Mutating a nanobody against a DUF4399 domain-containing protein

The target is a DUF4399 domain-containing protein: MLMVPAGQPVPEITVDIFPDPVNGWNLQVQTANWTFAPEAVNTASNLTEGHGHLYINGEQVTRIYGEWYHLPSLPPGEHVVTVGLNANGHEMLMYEGEPIEASVTVIVPDTAANM

The starting nanobody, numbered sequentially along its chain, is: QVQLQESGGGLVQPGGSLRLSCTASESIFRFNRMGWYRQISGKERELVARIFSIEGRTDYSDSVKGRFTITRDNTKNTVYLQMNSLKRGDTAVYYCNARQRVGLKADDIWGQGTQVTVSS

Here is the predicted structure of the unmutated complex.
């Protein structure tokens, strides 16, 4: 884990999710004080660049290196989609004891059960 | 509003074990983390153990490392504190805590507390 100290810009993240017209979802990831650096993955860490880790209900699914990510279809039920900021060495960025992350909840209807 | 329901406290002899439970009224993945704090009589409330929603990462105070284990059951929206090798110094009111995310802002939600007494 890497702690961002007080008194300097803190990386920020927000997420939104949109249905894809063909299938699945499009996740929008917006950041401030942060640079996605896919070319620097697995190199020395710093507090201003790296990648996102994508989680669904707490389990890591993949890495995110940009503002938009296409999620394939999800099974019926409630899914909490979380993106956390990670340094190049894969350390989770922390501010005041908290991961720097954002979440959005997706509820996928069970059409078989509801119909 | 999210509610936390604690159970499992009680009286135990030194060296004994107890398991505390804390059940949330909604999915525990909506919280940044859940955990346990305790208040020893005459002292301020202190962290005991916490579990983060992502990756299930855990964090323990030095005074309980190796003796206490925090776990979760996602299907029951419940977090457990297994307390082994209990000492008289572990006597306290134990509070469940969850931090709820609202964008970048987080709020703490507390249970009512459950008494743990370690006495011969």
């Amino acid at each position: 884990m890497l702690m961002v100290p007080a008194g300097q810009p803190v990386p920020e993240i927000t997420v939104d999710i949109f249905p894809d017209p063909v299938n699945g979802w499009n996740l929008q990831v917006q950041t401030a004080n942060w640079t996605f650096a896919p070319e620097a993955v697995n190199t020395a860490s710093n507090l201003t660049e790296g990648h996102g880790h994508l989680y669904i209900n707490g389990e890591q699914v993949t890495r995110i290196y940009g503002e938009w990510y296409h999620l394939p279809s999800l099974p019926p039920g409630e899914h909490v989609v979380t993106v956390g900021l990670n340094a190049n060495g894969h350390e989770m960025l922390m501010y005041e004891g908290e991961p720097i992350e954002a979440s959005v909840t997706v509820i996928v209807p069970d059409t078989a059960a509801n119909m | 509003q999210v509610q936390l329901q604690e159970s499992g406290g009680g009286l135990v002899q030194p060296g004994g074990s107890l398991r505390l439970s804390c059940t949330a009224s909604e999915s525990i993945f909506r919280f940044n983390r859940m955990g346990w704090y305790r208040q020893i009589s005459g002292k301020e409330r202190e962290l005991v153990a916490r579990i983060f929603s992502i990756e299930g990462r855990t964090d323990y105070s030095d005074s309980v490392k190796g003796r206490f284990t925090i776990t979760r059951d996602n299907t029951k929206n419940t977090v457990y504190l297994q307390m082994n090798s209990l000492k008289r110094g572990d006597t306290a009111v134990y509070y469940c805590n969850a931090r709820q995310r609202v964008g970048l802002k987080a709020d703490d939600i507390w249970g009512q507390g459950t008494q743990v007494t370690v006495s011969s």

All structures and binding outcomes here are computed predictions, and none has been measured.

What does Ser53→Pro do in the binder's CDR2 loop, where serine only grazes target Gly58?

Result: The variant ranks far worse than the starting design, which remains the current lead. No reliable binding pose emerges, perhaps because proline restricts the loop's backbone.

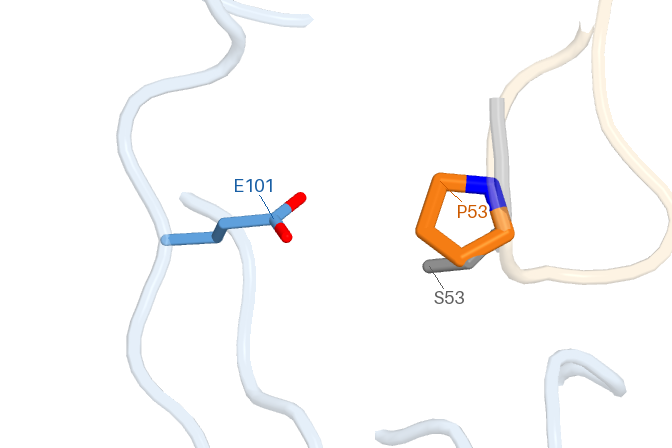
Ser53→Pro overlaid on the earlier pose near target Glu101, with the old side chain gray, the new one orange and target residues blue. Dashes in these pictures mark polar contacts in a single prediction; the discussion ignores those that don't recur across predictions.

How does Phe52→Leu fare in CDR2, where the ring rests on target Pro99?

Result: The ranking is about level, and the current lead stays. Leucine still meets target Pro99, suggesting that an aromatic ring is not essential, although several contacts shift elsewhere.

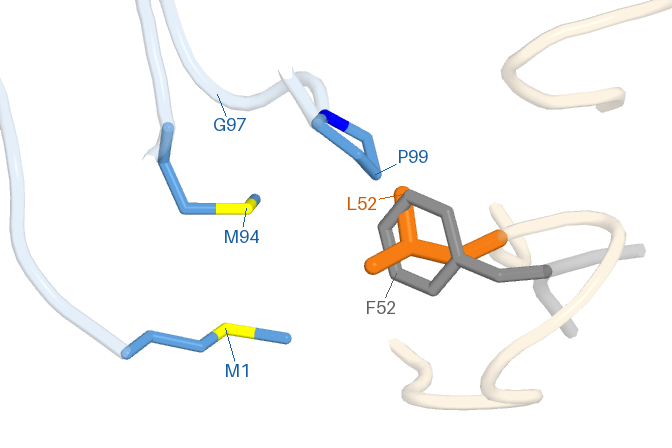
Phe52→Leu with target Met1, Met94, Gly97 and Pro99.

What about Ser27→Gln/Ile54→Val/Arg57→Leu? Ser27 in CDR1 brushes target Glu78. In CDR2, Ile54 nestles among target Tyr55, Thr82, Met92 and Pro99, while Arg57 skims target Met1 and Met92.

Result: This combination ranks far worse and cannot be placed with confidence. Valine may underfill the patch around position 54, but its effect is not isolated.

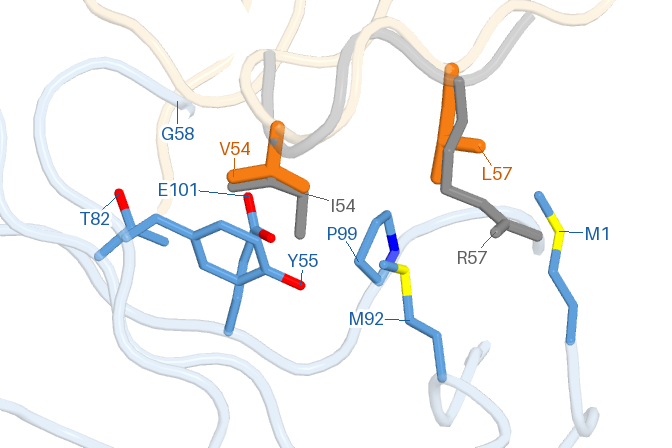
Ile54→Val/Arg57→Leu with target Tyr55, Thr82, Met92 and Pro99.

What follows from Asn32→Ser in CDR1, where asparagine hydrogen-bonds to target Glu101?

Result: It ranks far worse, with no dependable pose. In this setting, serine may be too short to make the same bond.

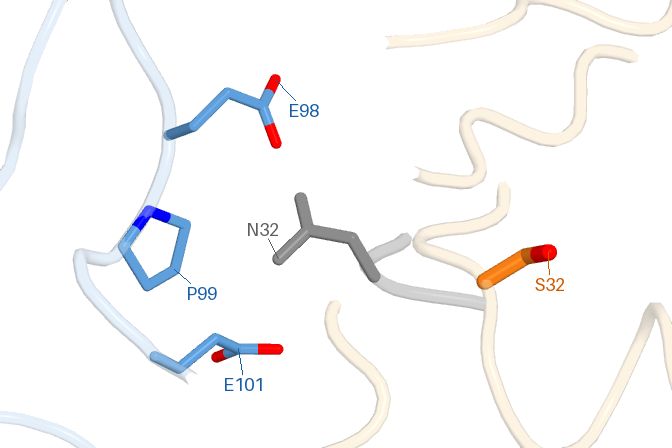
Asn32→Ser overlaid on the earlier pose near target Glu98, Pro99 and Glu101.

Glu55 in CDR2 lies against target Tyr55, hydrogen-bonds to it, and shares a backbone hydrogen bond with target Gly58. What does Glu55→Asp do?

Result: The variant ranks worse. Aspartate gives up those contacts and only grazes target Met92, while binder Arg30 loses its salt bridge to target Glu78. The charge is unchanged, so reach probably matters.

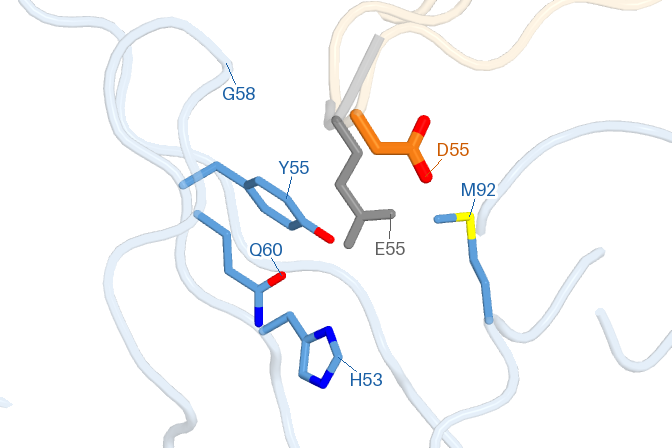
Glu55→Asp with target Tyr55, Gly58 and Met92.

And Glu55→Ile, replacing that same partner of target Tyr55 and Gly58 with a nonpolar residue?

Result: Isoleucine ranks far worse and leaves the pose uncertain. Its side chain cannot hydrogen-bond, and its branching may disturb the backbone pairing.

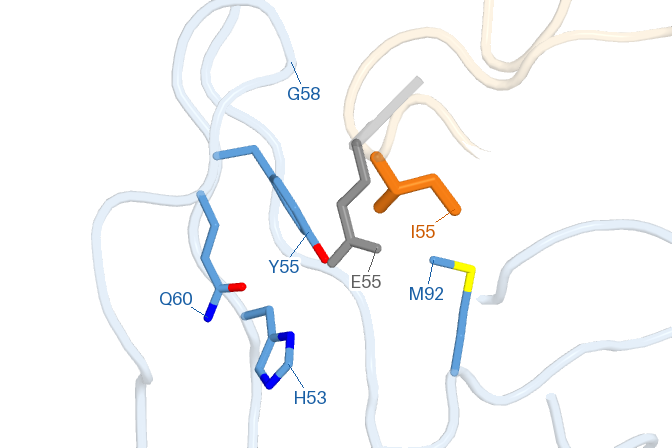
Glu55→Ile overlaid on the earlier pose near target Tyr55, Gly58 and Met92.

How does Asn32→Ser/Glu55→Gly/Leu104→Gly fare? Asn32 bonds to target Glu101, Glu55 engages target Tyr55 and Gly58, and Leu104 in CDR3 leans on target Glu12.

Result: It ranks far worse, without a credible pose. Trimming a contact from every loop plausibly removes too much, though Asn32→Ser alone already does similar harm.

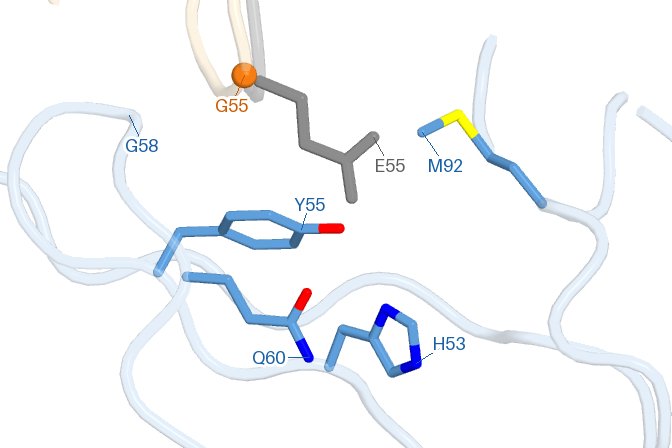
Glu55→Gly overlaid on the earlier pose near target Tyr55 and Gly58.

What happens with Ser53→Arg, at the CDR2 serine that lightly touches target Gly58?

Result: This variant ranks better and becomes the current lead. Arg53 forms a salt bridge with target Glu101 and a hydrogen bond with target Ser103, so its length and positive charge likely suit this strand. Binder Ile54 also reaches target Glu101 and binder Arg101 pairs with target Glu98, although Glu55 loses its hydrogen bond to target Tyr55.

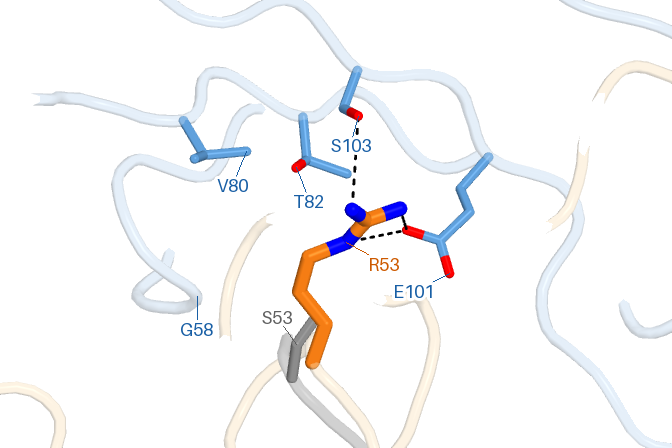
Ser53→Arg with target Val80, Thr82, Glu101 and Ser103.

With Arg53 in place, Asn32 only brushes target Glu101. What does Asn32→Ser do now?

Result: Again it ranks far worse, and no trustworthy pose is found. So faint a contact does not explain so large a drop.

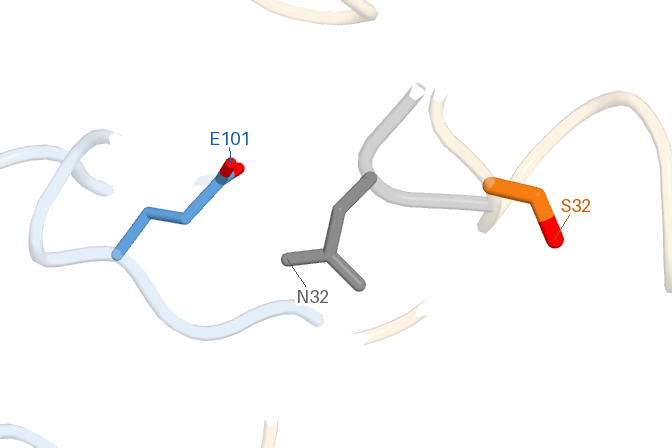
Asn32→Ser overlaid on the earlier pose near target Glu101.

What about Phe29→Trp in CDR1, where the ring covers target Asn57, Gly58 and Val80?

Result: Tryptophan ranks worse. It meets the same residues, so the contacts offer no clear cause, though the larger ring may fit less comfortably.

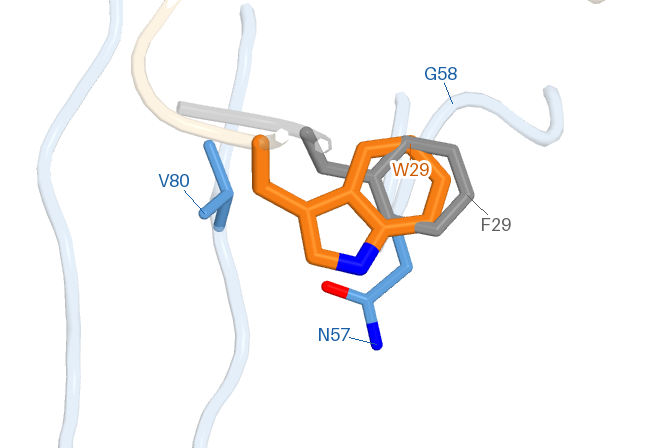
Phe29→Trp with target Asn57, Gly58 and Val80.

How does Ser27→Lys/Arg30→Glu/Arg53→Gln compare? In CDR1, Ser27 skims target Glu78 and Arg30 forms a salt bridge with it, while Arg53 holds target Glu101 and Ser103.

Result: The variant ranks far worse, its placement unresolved. Removing both arginines and facing target Glu78 with a like charge is a plausible cause.

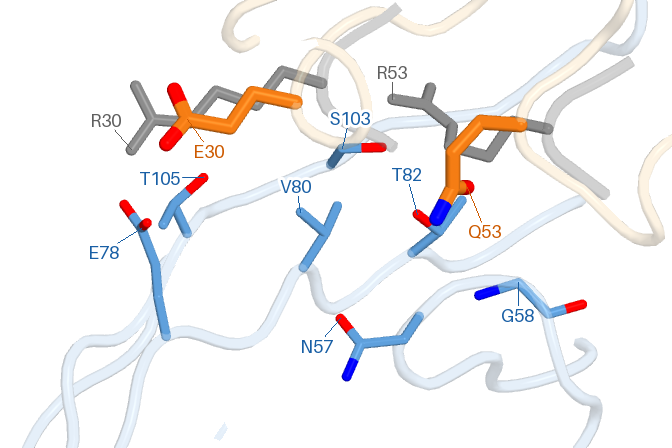
Arg30→Glu/Arg53→Gln with target Glu78, Val80, Thr82 and Ser103.

Arg33 in CDR1 forms a salt bridge with target Glu98. What comes of Arg33→Tyr?

Result: It ranks better, and Tyr33 joins Arg53 in the current lead. Tyrosine lies against target Glu98, binder Arg50 gains a hydrogen bond to the backbone of target Gly97, and Glu55 regains its bond to target Tyr55. Binder Arg99 and Arg101 already pair with target Glu98, so a ring may be more useful here than further charge.

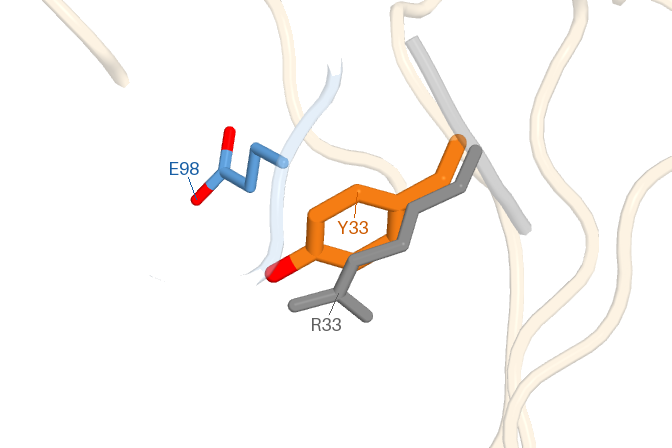
Arg33→Tyr with target Glu98.

What does Arg53→Ile/Arg57→Met/Leu104→Met do? Arg53 bonds to target Glu101 and Ser103, Arg57 now rests on target Met92, and Leu104 grazes target Glu12.

Result: Together they rank far worse and yield no reliable pose. Isoleucine cannot make arginine's polar bonds, which may contribute.

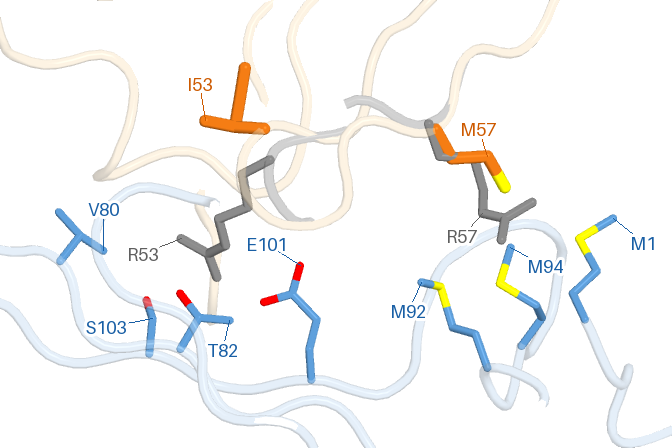
Arg53→Ile/Arg57→Met overlaid on the earlier pose near target Met92, Glu101 and Ser103.

And Arg53→His alone, changing only the partner of target Glu101 and Ser103?

Result: Histidine ranks worse. It sits against target Thr82 and Glu101 and hydrogen-bonds to the latter, as binder Asn32 now does too. These contacts apparently cannot replace the salt bridge and the bond to target Ser103.

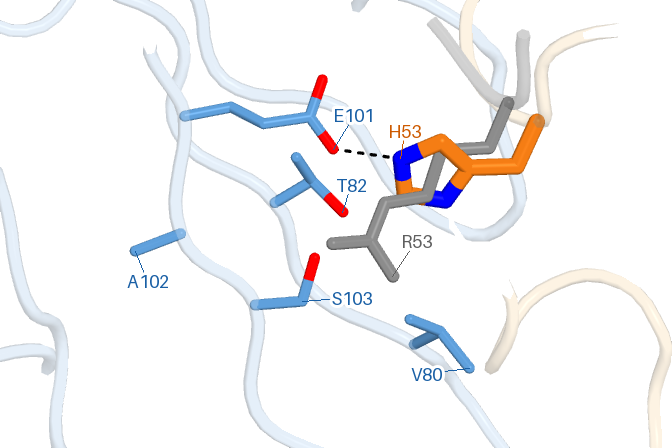
Arg53→His with target Thr82, Glu101 and Ser103.

What follows from Asn32→Ser/Arg53→Ser/Glu55→Ile? Asn32 brushes target Glu101, Arg53 bonds to target Glu101 and Ser103, and Glu55 engages target Tyr55 and Gly58.

Result: This set ranks far worse, with no settled pose. That agrees with the earlier single mutations, where each incoming residue is the poorer choice.

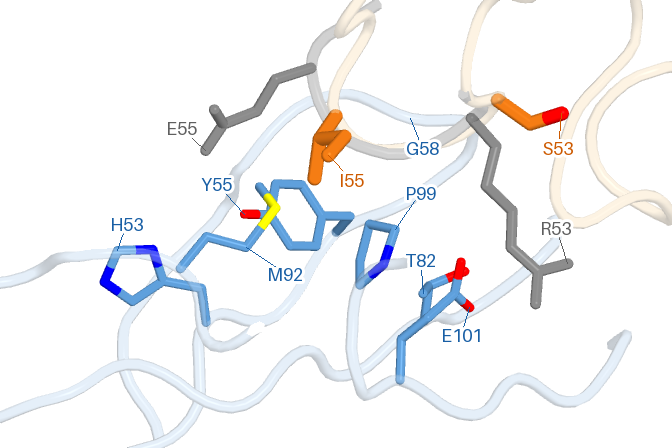
Arg53→Ser/Glu55→Ile overlaid on the earlier pose near target Tyr55, Gly58 and Glu101.

How does Tyr33→Arg/Ile54→Trp/Arg57→Tyr fare? Tyr33 contacts target Glu98, Ile54 sits among target Tyr55, Thr82, Met92 and Glu101, and Arg57 leans on target Met92.

Result: It ranks far worse and cannot be confidently positioned. The new rings may crowd CDR2, and the earlier gain at position 33 is also undone.

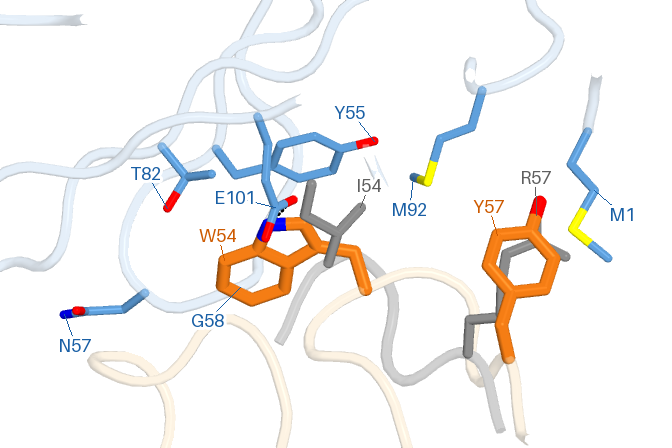
Ile54→Trp/Arg57→Tyr with target Tyr55, Thr82, Met92 and Glu101.

What about Val102→Ile in CDR3, where valine has no lasting contact with the target?

Result: The ranking is essentially unchanged, and the current lead keeps valine. Isoleucine finds no steady partner either, which probably explains the tie.

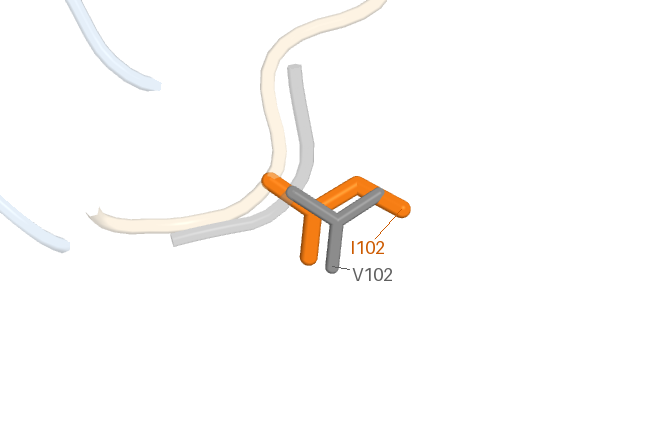
Val102→Ile, with no target residue near enough to draw.

What does Arg53→Phe/Arg57→Lys/Arg99→Thr do? Arg53 bonds to target Glu101 and Ser103, Arg57 meets target Met92, and Arg99 in CDR3 lies against target Glu98 in a salt bridge.

Result: The variant ranks far worse and lacks a dependable pose. Losing positive charge opposite both glutamates is a likely reason.

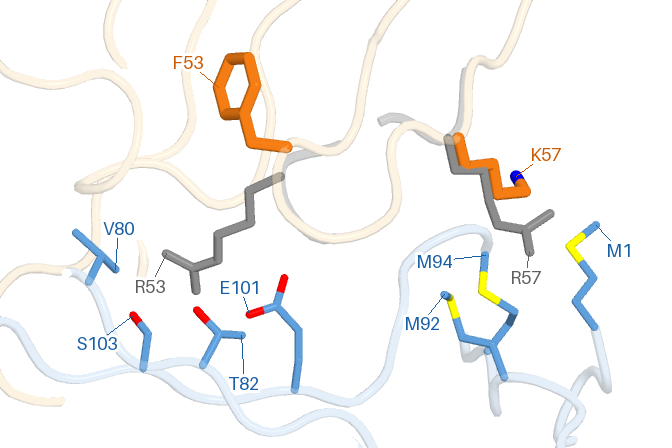
Arg53→Phe/Arg57→Lys overlaid on the earlier pose near target Met92, Glu101 and Ser103.

How does Asn32→Ser/Gln100→Lys/Asp107→Thr compare? Asn32 skims target Glu101, while Gln100 and Asp107 in CDR3 make no consistent target contact.

Result: It ranks better and becomes the current lead. Ser32 only grazes target Glu98 and Glu101, and Lys100 and Thr107 have no steady target partner, so contacts do not explain the gain. A more positive binder may suit this acidic surface, but no single mutation can be credited, and why Ser32 is now tolerated is unclear.

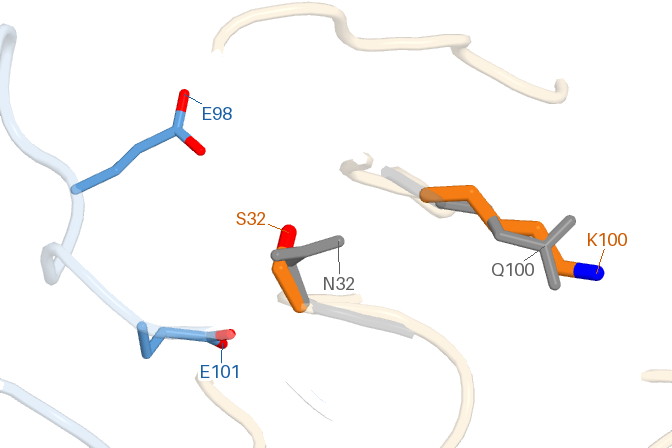
Asn32→Ser/Gln100→Lys with target Glu98 and Glu101.

The best design overall carries Asn32→Ser/Arg33→Tyr/Ser53→Arg/Gln100→Lys/Asp107→Thr. It ranks far better than the start, and its interface is predicted with confidence. Its sequence is: QVQLQESGGGLVQPGGSLRLSCTASESIFRFSYMGWYRQISGKERELVARIFRIEGRTDYSDSVKGRFTITRDNTKNTVYLQMNSLKRGDTAVYYCNARKRVGLKATDIWGQGTQVTVSS

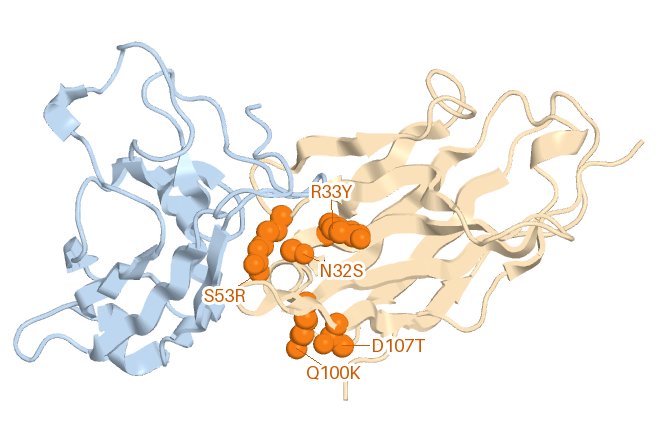
The whole final complex, with the target pale blue, the binder pale orange and side chains that differ from the start as orange spheres.

The predictions favor a binder that meets the target's glutamates with long, positive side chains: Arg53 for target Glu101 and nearby Ser103, Arg30 for target Glu78, and Arg99 and Arg101 for target Glu98. Of these, only position 53 is tested alone. More charge is not always preferred, since tyrosine outranks arginine at binder position 33.

Alongside these charges, the predictions favor moderately sized nonpolar side chains: Phe29 by target Val80, phenylalanine or leucine at position 52 on target Pro99, and Ile54 among target Tyr55, Thr82 and Met92, though position 54 is only varied in combination. Binder position 55 does best as glutamate, which reaches target Tyr55 while its backbone pairs with target Gly58.

They disfavor proline or histidine at binder position 53, aspartate or isoleucine at 55, tryptophan at 29, and combinations that strip away the salt-bridging arginines at 30, 53 or 99. Ser32 calls for caution, since it ranks far worse as a single mutation and appears in a favored design only alongside Tyr33, Arg53, Lys100 and Thr107.